Mutating a minibinder against a Corynebacterium IrrE N-terminal-like domain-containing protein

The starting design was a 78-residue minibinder, two helices joined by a long, aspartate-rich loop, set against an IrrE N-terminal-like domain-containing protein from Corynebacterium. All structures and binding effects here were computed, not measured.

Target sequence, possibly one domain of the protein: MKTPSTNELISIAEAAGVRVTWHKGGPKGAWLPHERRISLRHGMDDAATRCTMAHELAHMWLEHPAPASDRQELQADRFAARLLISPVEYALAEQIYEARPQLIAAELGVTNEVLAIWRGMYERRTV

Starting binder: SMSLEEMYSALLIFIAIMARILLELIYFVNNDDDDDDDDDDDDDDDDYDLSPKEFFIFMIKFPKKLLKNIAEKAKKEQ

On the binder's first helix, Ala10 lay against target Ser11, Ile13 and Phe14 met target Ile12, and Arg20 hydrogen-bonded to the backbone of target Arg82 and Leu83. In the loop, Asp47 and Asp49 formed salt bridges with target Arg71 and Arg78, respectively. On the second helix, Phe58 and Phe62 covered a hydrophobic patch around target Trp61. Each round mutated the best binder so far, called the template.

Round 1. Carrying Phe55 to Met, Phe62 to Met and Asn69 to Asp, the binder was greatly impaired in predicted binding relative to the template. Met55 still reached target Phe79, but Met62 lost target Met60, and Asp69 lost the hydrogen bond to the backbone of target Ala15. Aspartate lacks asparagine's donor group and methionine lacks a flat ring, so either kind of change may have contributed.

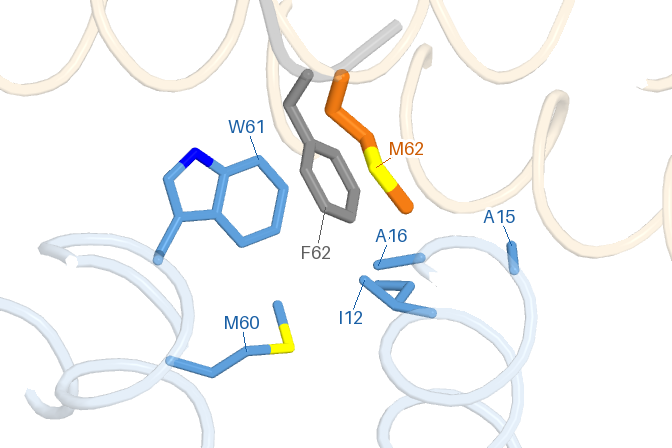
Binder Phe62 to Met near target Ile12, Met60 and Trp61, with the old side chain gray, the new one orange and target residues blue. The close-ups each come from a single predicted structure, whose polar contacts are dashed; only those that persist from model to model count as bonds in the text.

Round 2. The variant with Asp33 to Ala and Phe58 to Lys showed a large loss in predicted affinity. Position 33 had no lasting contact either way. Phe58 had rested on target Trp61 and Phe79, whereas Lys58 met target Leu62 and made a backbone hydrogen bond to Trp61. Removing a ring from this aromatic patch was the likelier cause.

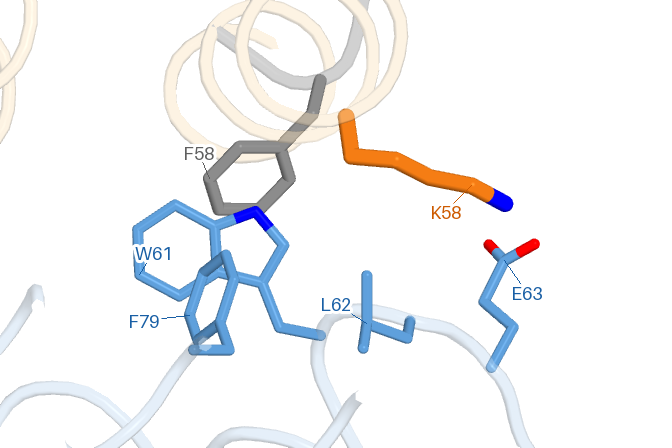
Binder Phe58 to Lys beside target Trp61, Leu62, Glu63 and Phe79.

Round 3. When Asp47 to Lys, Ile57 to Lys and Phe58 to Lys were modeled, the complex was destabilized. Reversing the charge at 47 removed the salt bridge to target Arg71, and Lys58 kept target Trp61 but not Phe79. Position 57 never engaged the target steadily, so the other two mutations seemed more relevant.

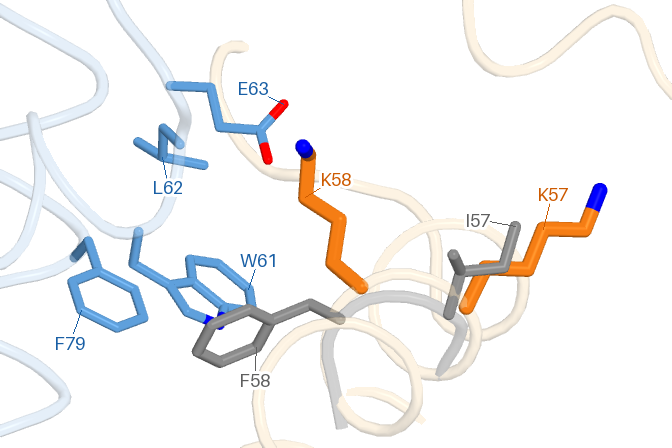
Binder Phe58 to Lys and Ile57 to Lys, with target Trp61, Glu63 and Phe79.

Round 4. Once Ala10 to Phe and Glu24 to Gln were introduced, the design became a much weaker predicted binder. The original residues had touched target Ser11 and Pro87, respectively, but the variant could not be placed reliably. A phenyl ring may have been too large for the space alanine occupied, though no contacts were available to confirm this.

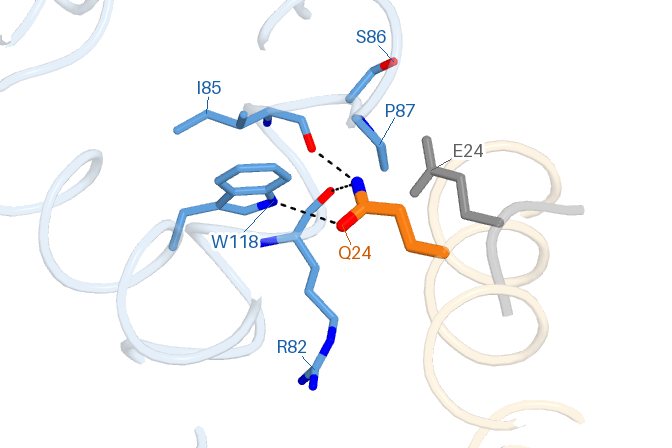
Binder Glu24 to Gln near target Arg82, Pro87 and Trp118.

Round 5. With Asn31 to Lys, Asp47 to Glu and Phe58 to Lys, predicted binding was impaired. Position 31 had no steady partner before or after. Glu47 kept the negative charge yet only grazed target Arg71, so charge alone did not preserve the salt bridge, and Lys58 again lacked the contact with target Phe79.

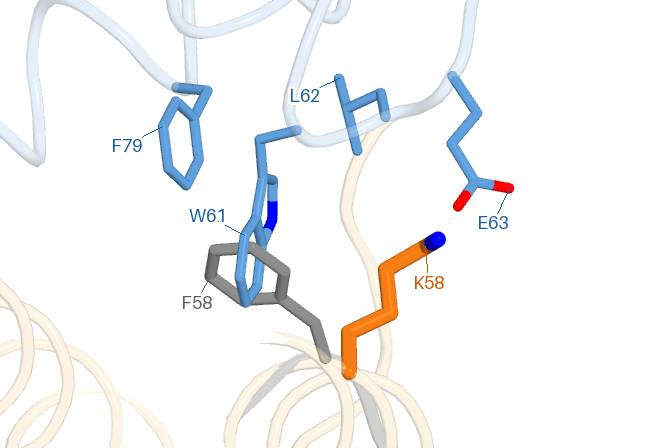
Binder Phe58 to Lys, shown with target Trp61, Leu62, Glu63 and Phe79.

Round 6. Combining Ala10 to Glu, Asp39 to Ser and Phe58 to Trp gave a large loss in computed affinity. No dependable binding geometry emerged. Asp39 had held no steady contact, which pointed toward crowding at position 10, beside target Ser11, or at position 58, beside target Trp61 and Phe79.

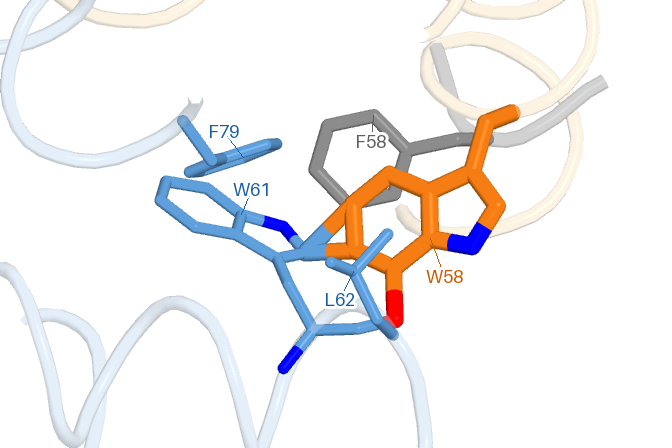
Binder Phe58 to Trp near target Trp61, Leu62 and Phe79.

Round 7. Modeling Met2 to Tyr and Tyr48 to Gln strongly destabilized the complex. Tyr2 gained a hydrogen bond to target Ser11 but gave up target Ala15. Tyr48 had lain along target Arg71, Leu74 and Arg78, a surface that Gln48 only skimmed. The new hydrogen bond apparently could not repay the lost nonpolar contact.

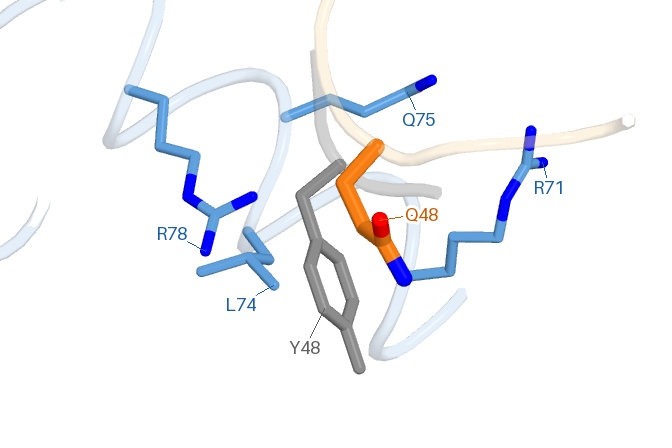
Binder Tyr48 to Gln beside target Arg71, Leu74, Gln75 and Arg78.

Round 8. After Ile17 to Leu, Asp47 to Glu and Phe58 to Lys, the binder was predicted to be weaker. Leu17 added target Leu83 to its contacts with Met1 and Pro4. Glu47 made a backbone hydrogen bond to target Arg71 in place of the salt bridge. Lys58 paired with target Glu63 but lacked Phe79, suggesting that even a charge partner did not make lysine a substitute for the ring.

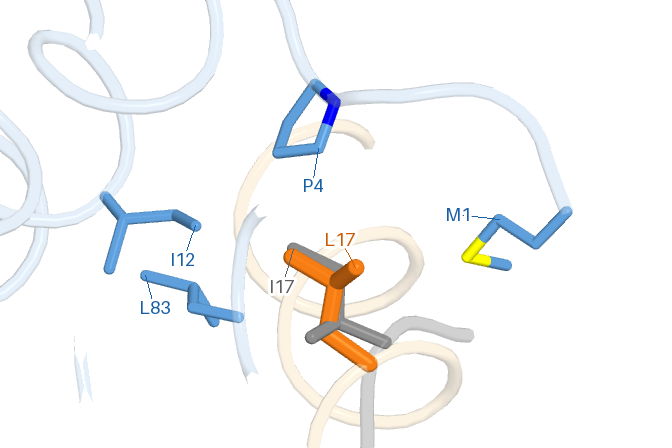
Binder Ile17 to Leu among target Met1, Pro4, Ile12 and Leu83.

Round 9. Carrying Phe28 to Tyr and Leu50 to Phe, the binder was greatly impaired in modeled binding. Tyr28 retained target Pro87 and Tyr122, while Phe50 retained target Phe79 and added Leu62. The contacts did not explain the loss.

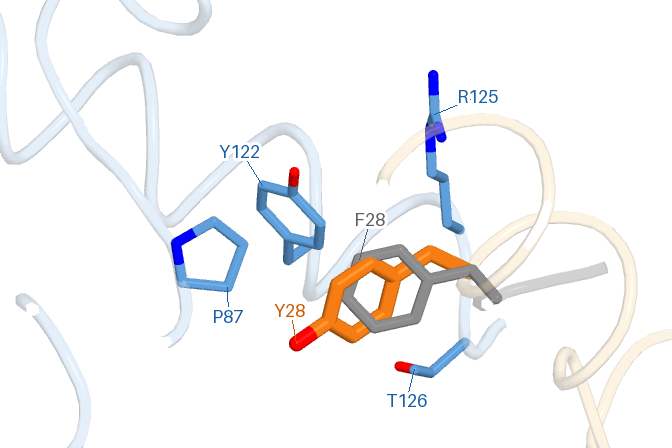
Binder Phe28 to Tyr near target Pro87, Tyr122, Arg125 and Thr126.

Round 10. The variant with Ala10 to Glu and Phe14 to Tyr showed a large drop in predicted affinity. Its placement was too uncertain to tell whether Tyr14 kept the old contacts with target Ile12 and Trp61. Every variant that enlarged Ala10 had now behaved this way, suggesting little room against target Ser11, although that position was never changed alone.

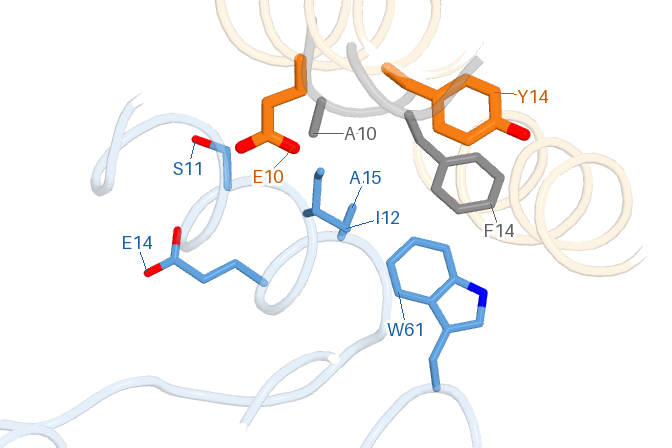
Binder Ala10 to Glu and Phe14 to Tyr, with target Ser11, Ile12 and Trp61.

Round 11. When Met7 to Arg and Asp49 to Phe were modeled, the complex was strongly destabilized. Position 7 stayed at the fringe, near target Ala15. Phe49 leaned on target Arg82 but could not keep aspartate's salt bridge to target Arg78, probably a costly trade on so basic a surface.

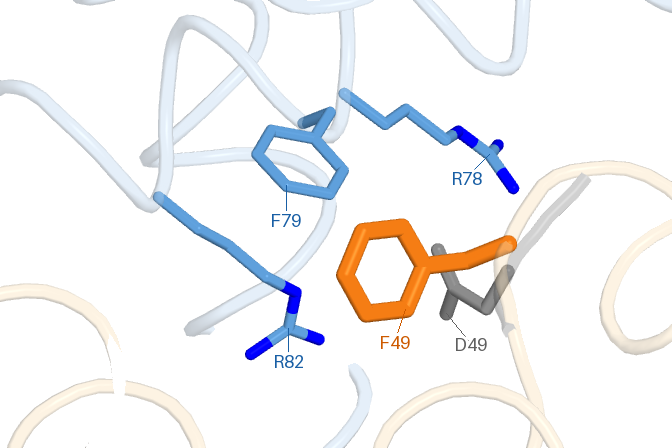
Binder Asp49 to Phe beside target Arg78, Phe79 and Arg82.

Round 12. Once Arg20 to Lys, Glu24 to Asp and Leu66 to Lys were introduced, predicted binding became much weaker. The binder had no trustworthy placement, so the cause remained open. Lysine may have failed to reproduce arginine's hydrogen bonds to the backbone of target Arg82 and Leu83, and a charge at 66 may have been unsuited to target Ala15 and Ala16, where leucine had sat.

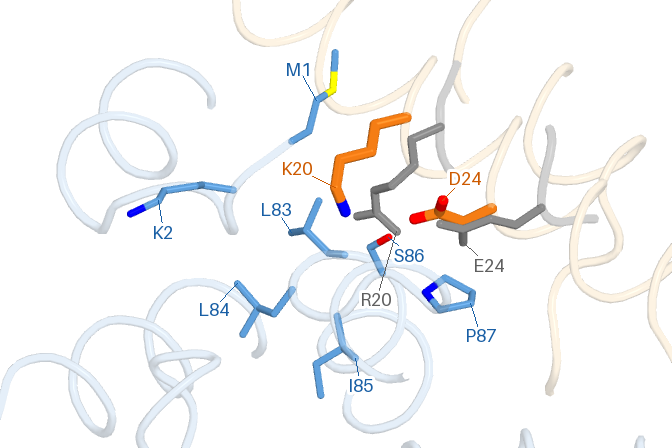
Binder Arg20 to Lys and Glu24 to Asp near target Met1, Leu83, Ser86 and Pro87.

Round 13. With Ala16 to Ile and Asp39 to Ser, the binder was essentially unchanged in predicted binding, and the template was kept. Ile16 settled against target Met1, which alanine had only brushed, while Ser39 found no steady partner. Binder Ile21 lost target Arg82, perhaps offsetting the added contact.

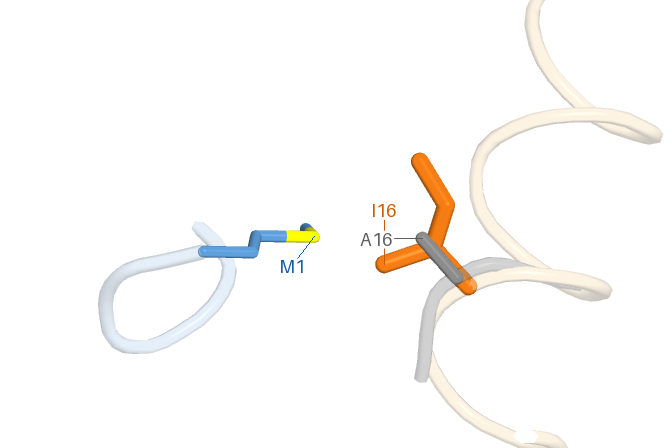
Binder Ala16 to Ile beside target Met1.

Round 14. Together, Asp47 to Gly, Asp49 to Ser and Leu50 to Glu gave a large loss in computed affinity. The salt bridges to target Arg71 and Arg78 disappeared, and position 50 moved from target Phe79 to Gln75. An acid at 50 apparently replaced neither the neighboring aspartates nor leucine's hydrophobic contact.

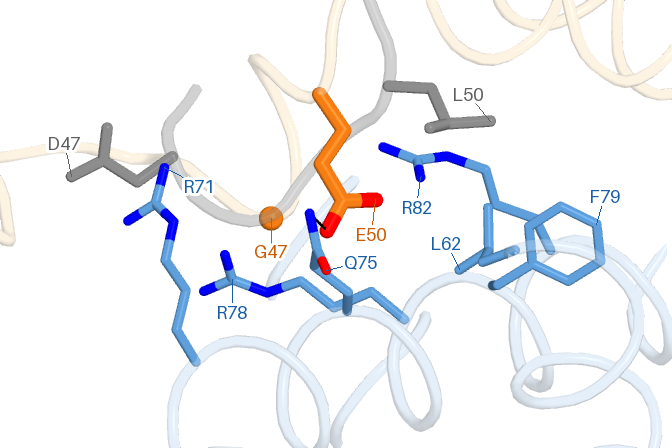
Binder Leu50 to Glu and Asp47 to Gly, with target Arg71, Gln75, Arg78 and Phe79.

Round 15. When Glu24 to Thr, Asp37 to Val and Tyr48 to Leu were modeled, the complex was stabilized, and this variant became the template. Thr24 kept target Pro87 and added Tyr122, while position 37 had no lasting contact. Leu48 held tyrosine's place on target Arg71, Leu74 and Arg78, suggesting that nonpolar bulk sufficed there. Binder Arg20 also gained hydrogen bonds to the backbone of target Met1 and Leu84 and a salt bridge to target Glu89. Removing an acid one helical turn away may have freed that arginine, but no mutation was isolated.

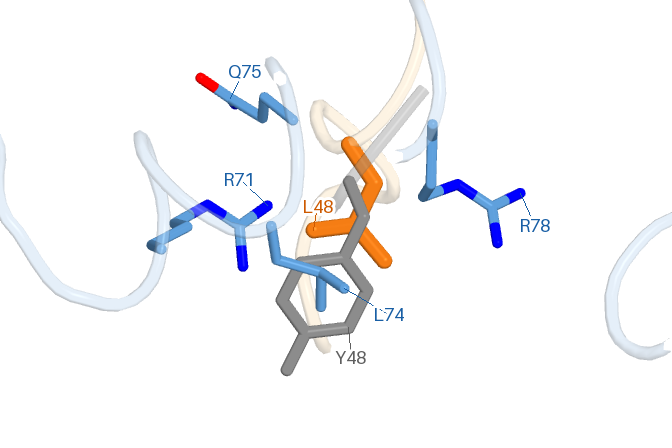
Binder Tyr48 to Leu beside target Arg71, Leu74, Gln75 and Arg78.

Round 16. Once Phe14 to Tyr and Ala16 to Ile entered the new template, it became a weaker predicted binder. Tyr14 kept target Trp61 and added Ile12, and position 16 stayed on target Met1. Elsewhere, binder Leu50 lost target Leu62, and binder Lys61 lost a salt bridge to target Glu63. A hydroxyl may have been unwelcome in the hydrophobic patch, but the contacts gave no clear cause.

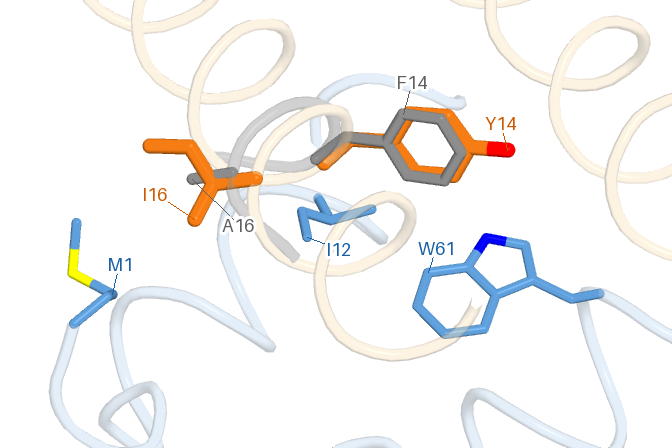
Binder Phe14 to Tyr and Ala16 to Ile, with target Met1, Ile12 and Trp61.

Round 17. Carrying Phe14 to Met, Asp47 to Ser and Leu48 to Lys, the binder was about level with the template in predicted binding and was not adopted. Met14 still covered target Trp61. The backbone hydrogen bond at 47 shifted from target Gln75 to Arg71, and Lys48 made backbone hydrogen bonds to both while staying on target Leu74. These may have balanced binder Phe58 losing target Trp61 and Phe79.

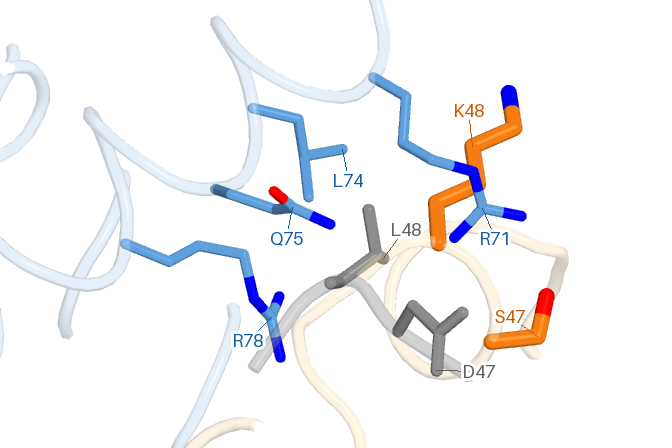
Binder Leu48 to Lys and Asp47 to Ser near target Arg71, Leu74, Gln75 and Arg78.

Round 18. The variant with Ile17 to Leu and Leu66 to Ile showed a gain in predicted affinity and became the template. Leu17 reached target Met1 as well as Pro4 and Leu83, while Ile66 kept target Ala15 and Ala16. Both mutations changed only the branching of a hydrophobic side chain, so closer fit was a plausible reason, though neither could take sole credit. Leu17 had also appeared in round 8, where its companions may have masked any benefit.

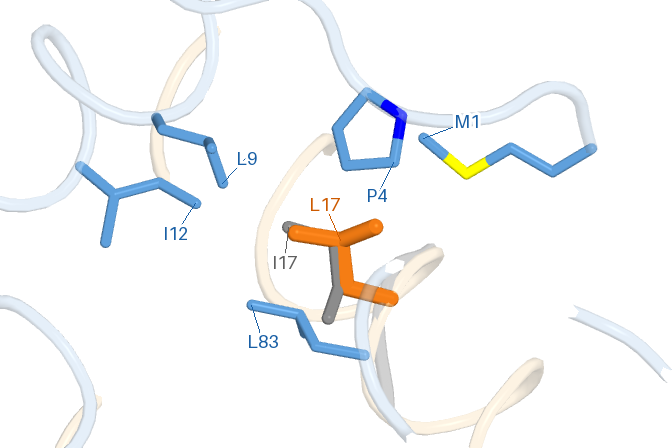
Binder Ile17 to Leu among target Met1, Pro4, Leu9, Ile12 and Leu83.

The round 18 design was the best overall, with predicted binding far better than the start. It carried Ile17 to Leu, Glu24 to Thr, Asp37 to Val, Tyr48 to Leu and Leu66 to Ile.

Final binder: SMSLEEMYSALLIFIALMARILLTLIYFVNNDDDDDVDDDDDDDDDDLDLSPKEFFIFMIKFPKKILKNIAEKAKKEQ

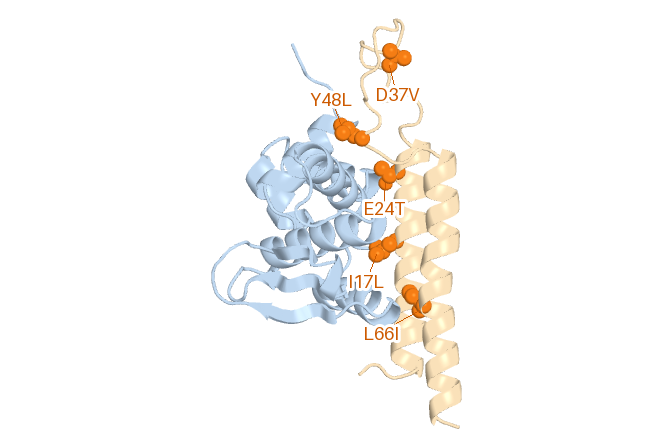
The whole final complex, with the target pale blue, the binder pale orange and side chains that differ from the start as orange spheres.

On the binder's first helix, the predictions favored a small residue at 10 against target Ser11, a nonpolar one at 14 against target Trp61, and leucine at 17 against target Met1, Pro4 and Leu83. They favored arginine at 20 to engage the target backbone and Glu89, with threonine at 24 and phenylalanine at 28 over target Pro87 and Tyr122. Further along the loop, they favored leucine at 48 on target Leu74, aspartate at 49 facing target Arg78 and Arg82, and leucine at 50. On the second helix, they favored phenylalanines at 58 and 62 around target Trp61, a branched hydrophobic residue at 66, and asparagine at 69 for the backbone of target Ala15.

Since mutations always came in groups, the changes to avoid were inferred from combinations. The predictions argued against enlarging binder Ala10, putting lysine at 58 or tyrosine at 14, and giving up Arg20 or Asp49.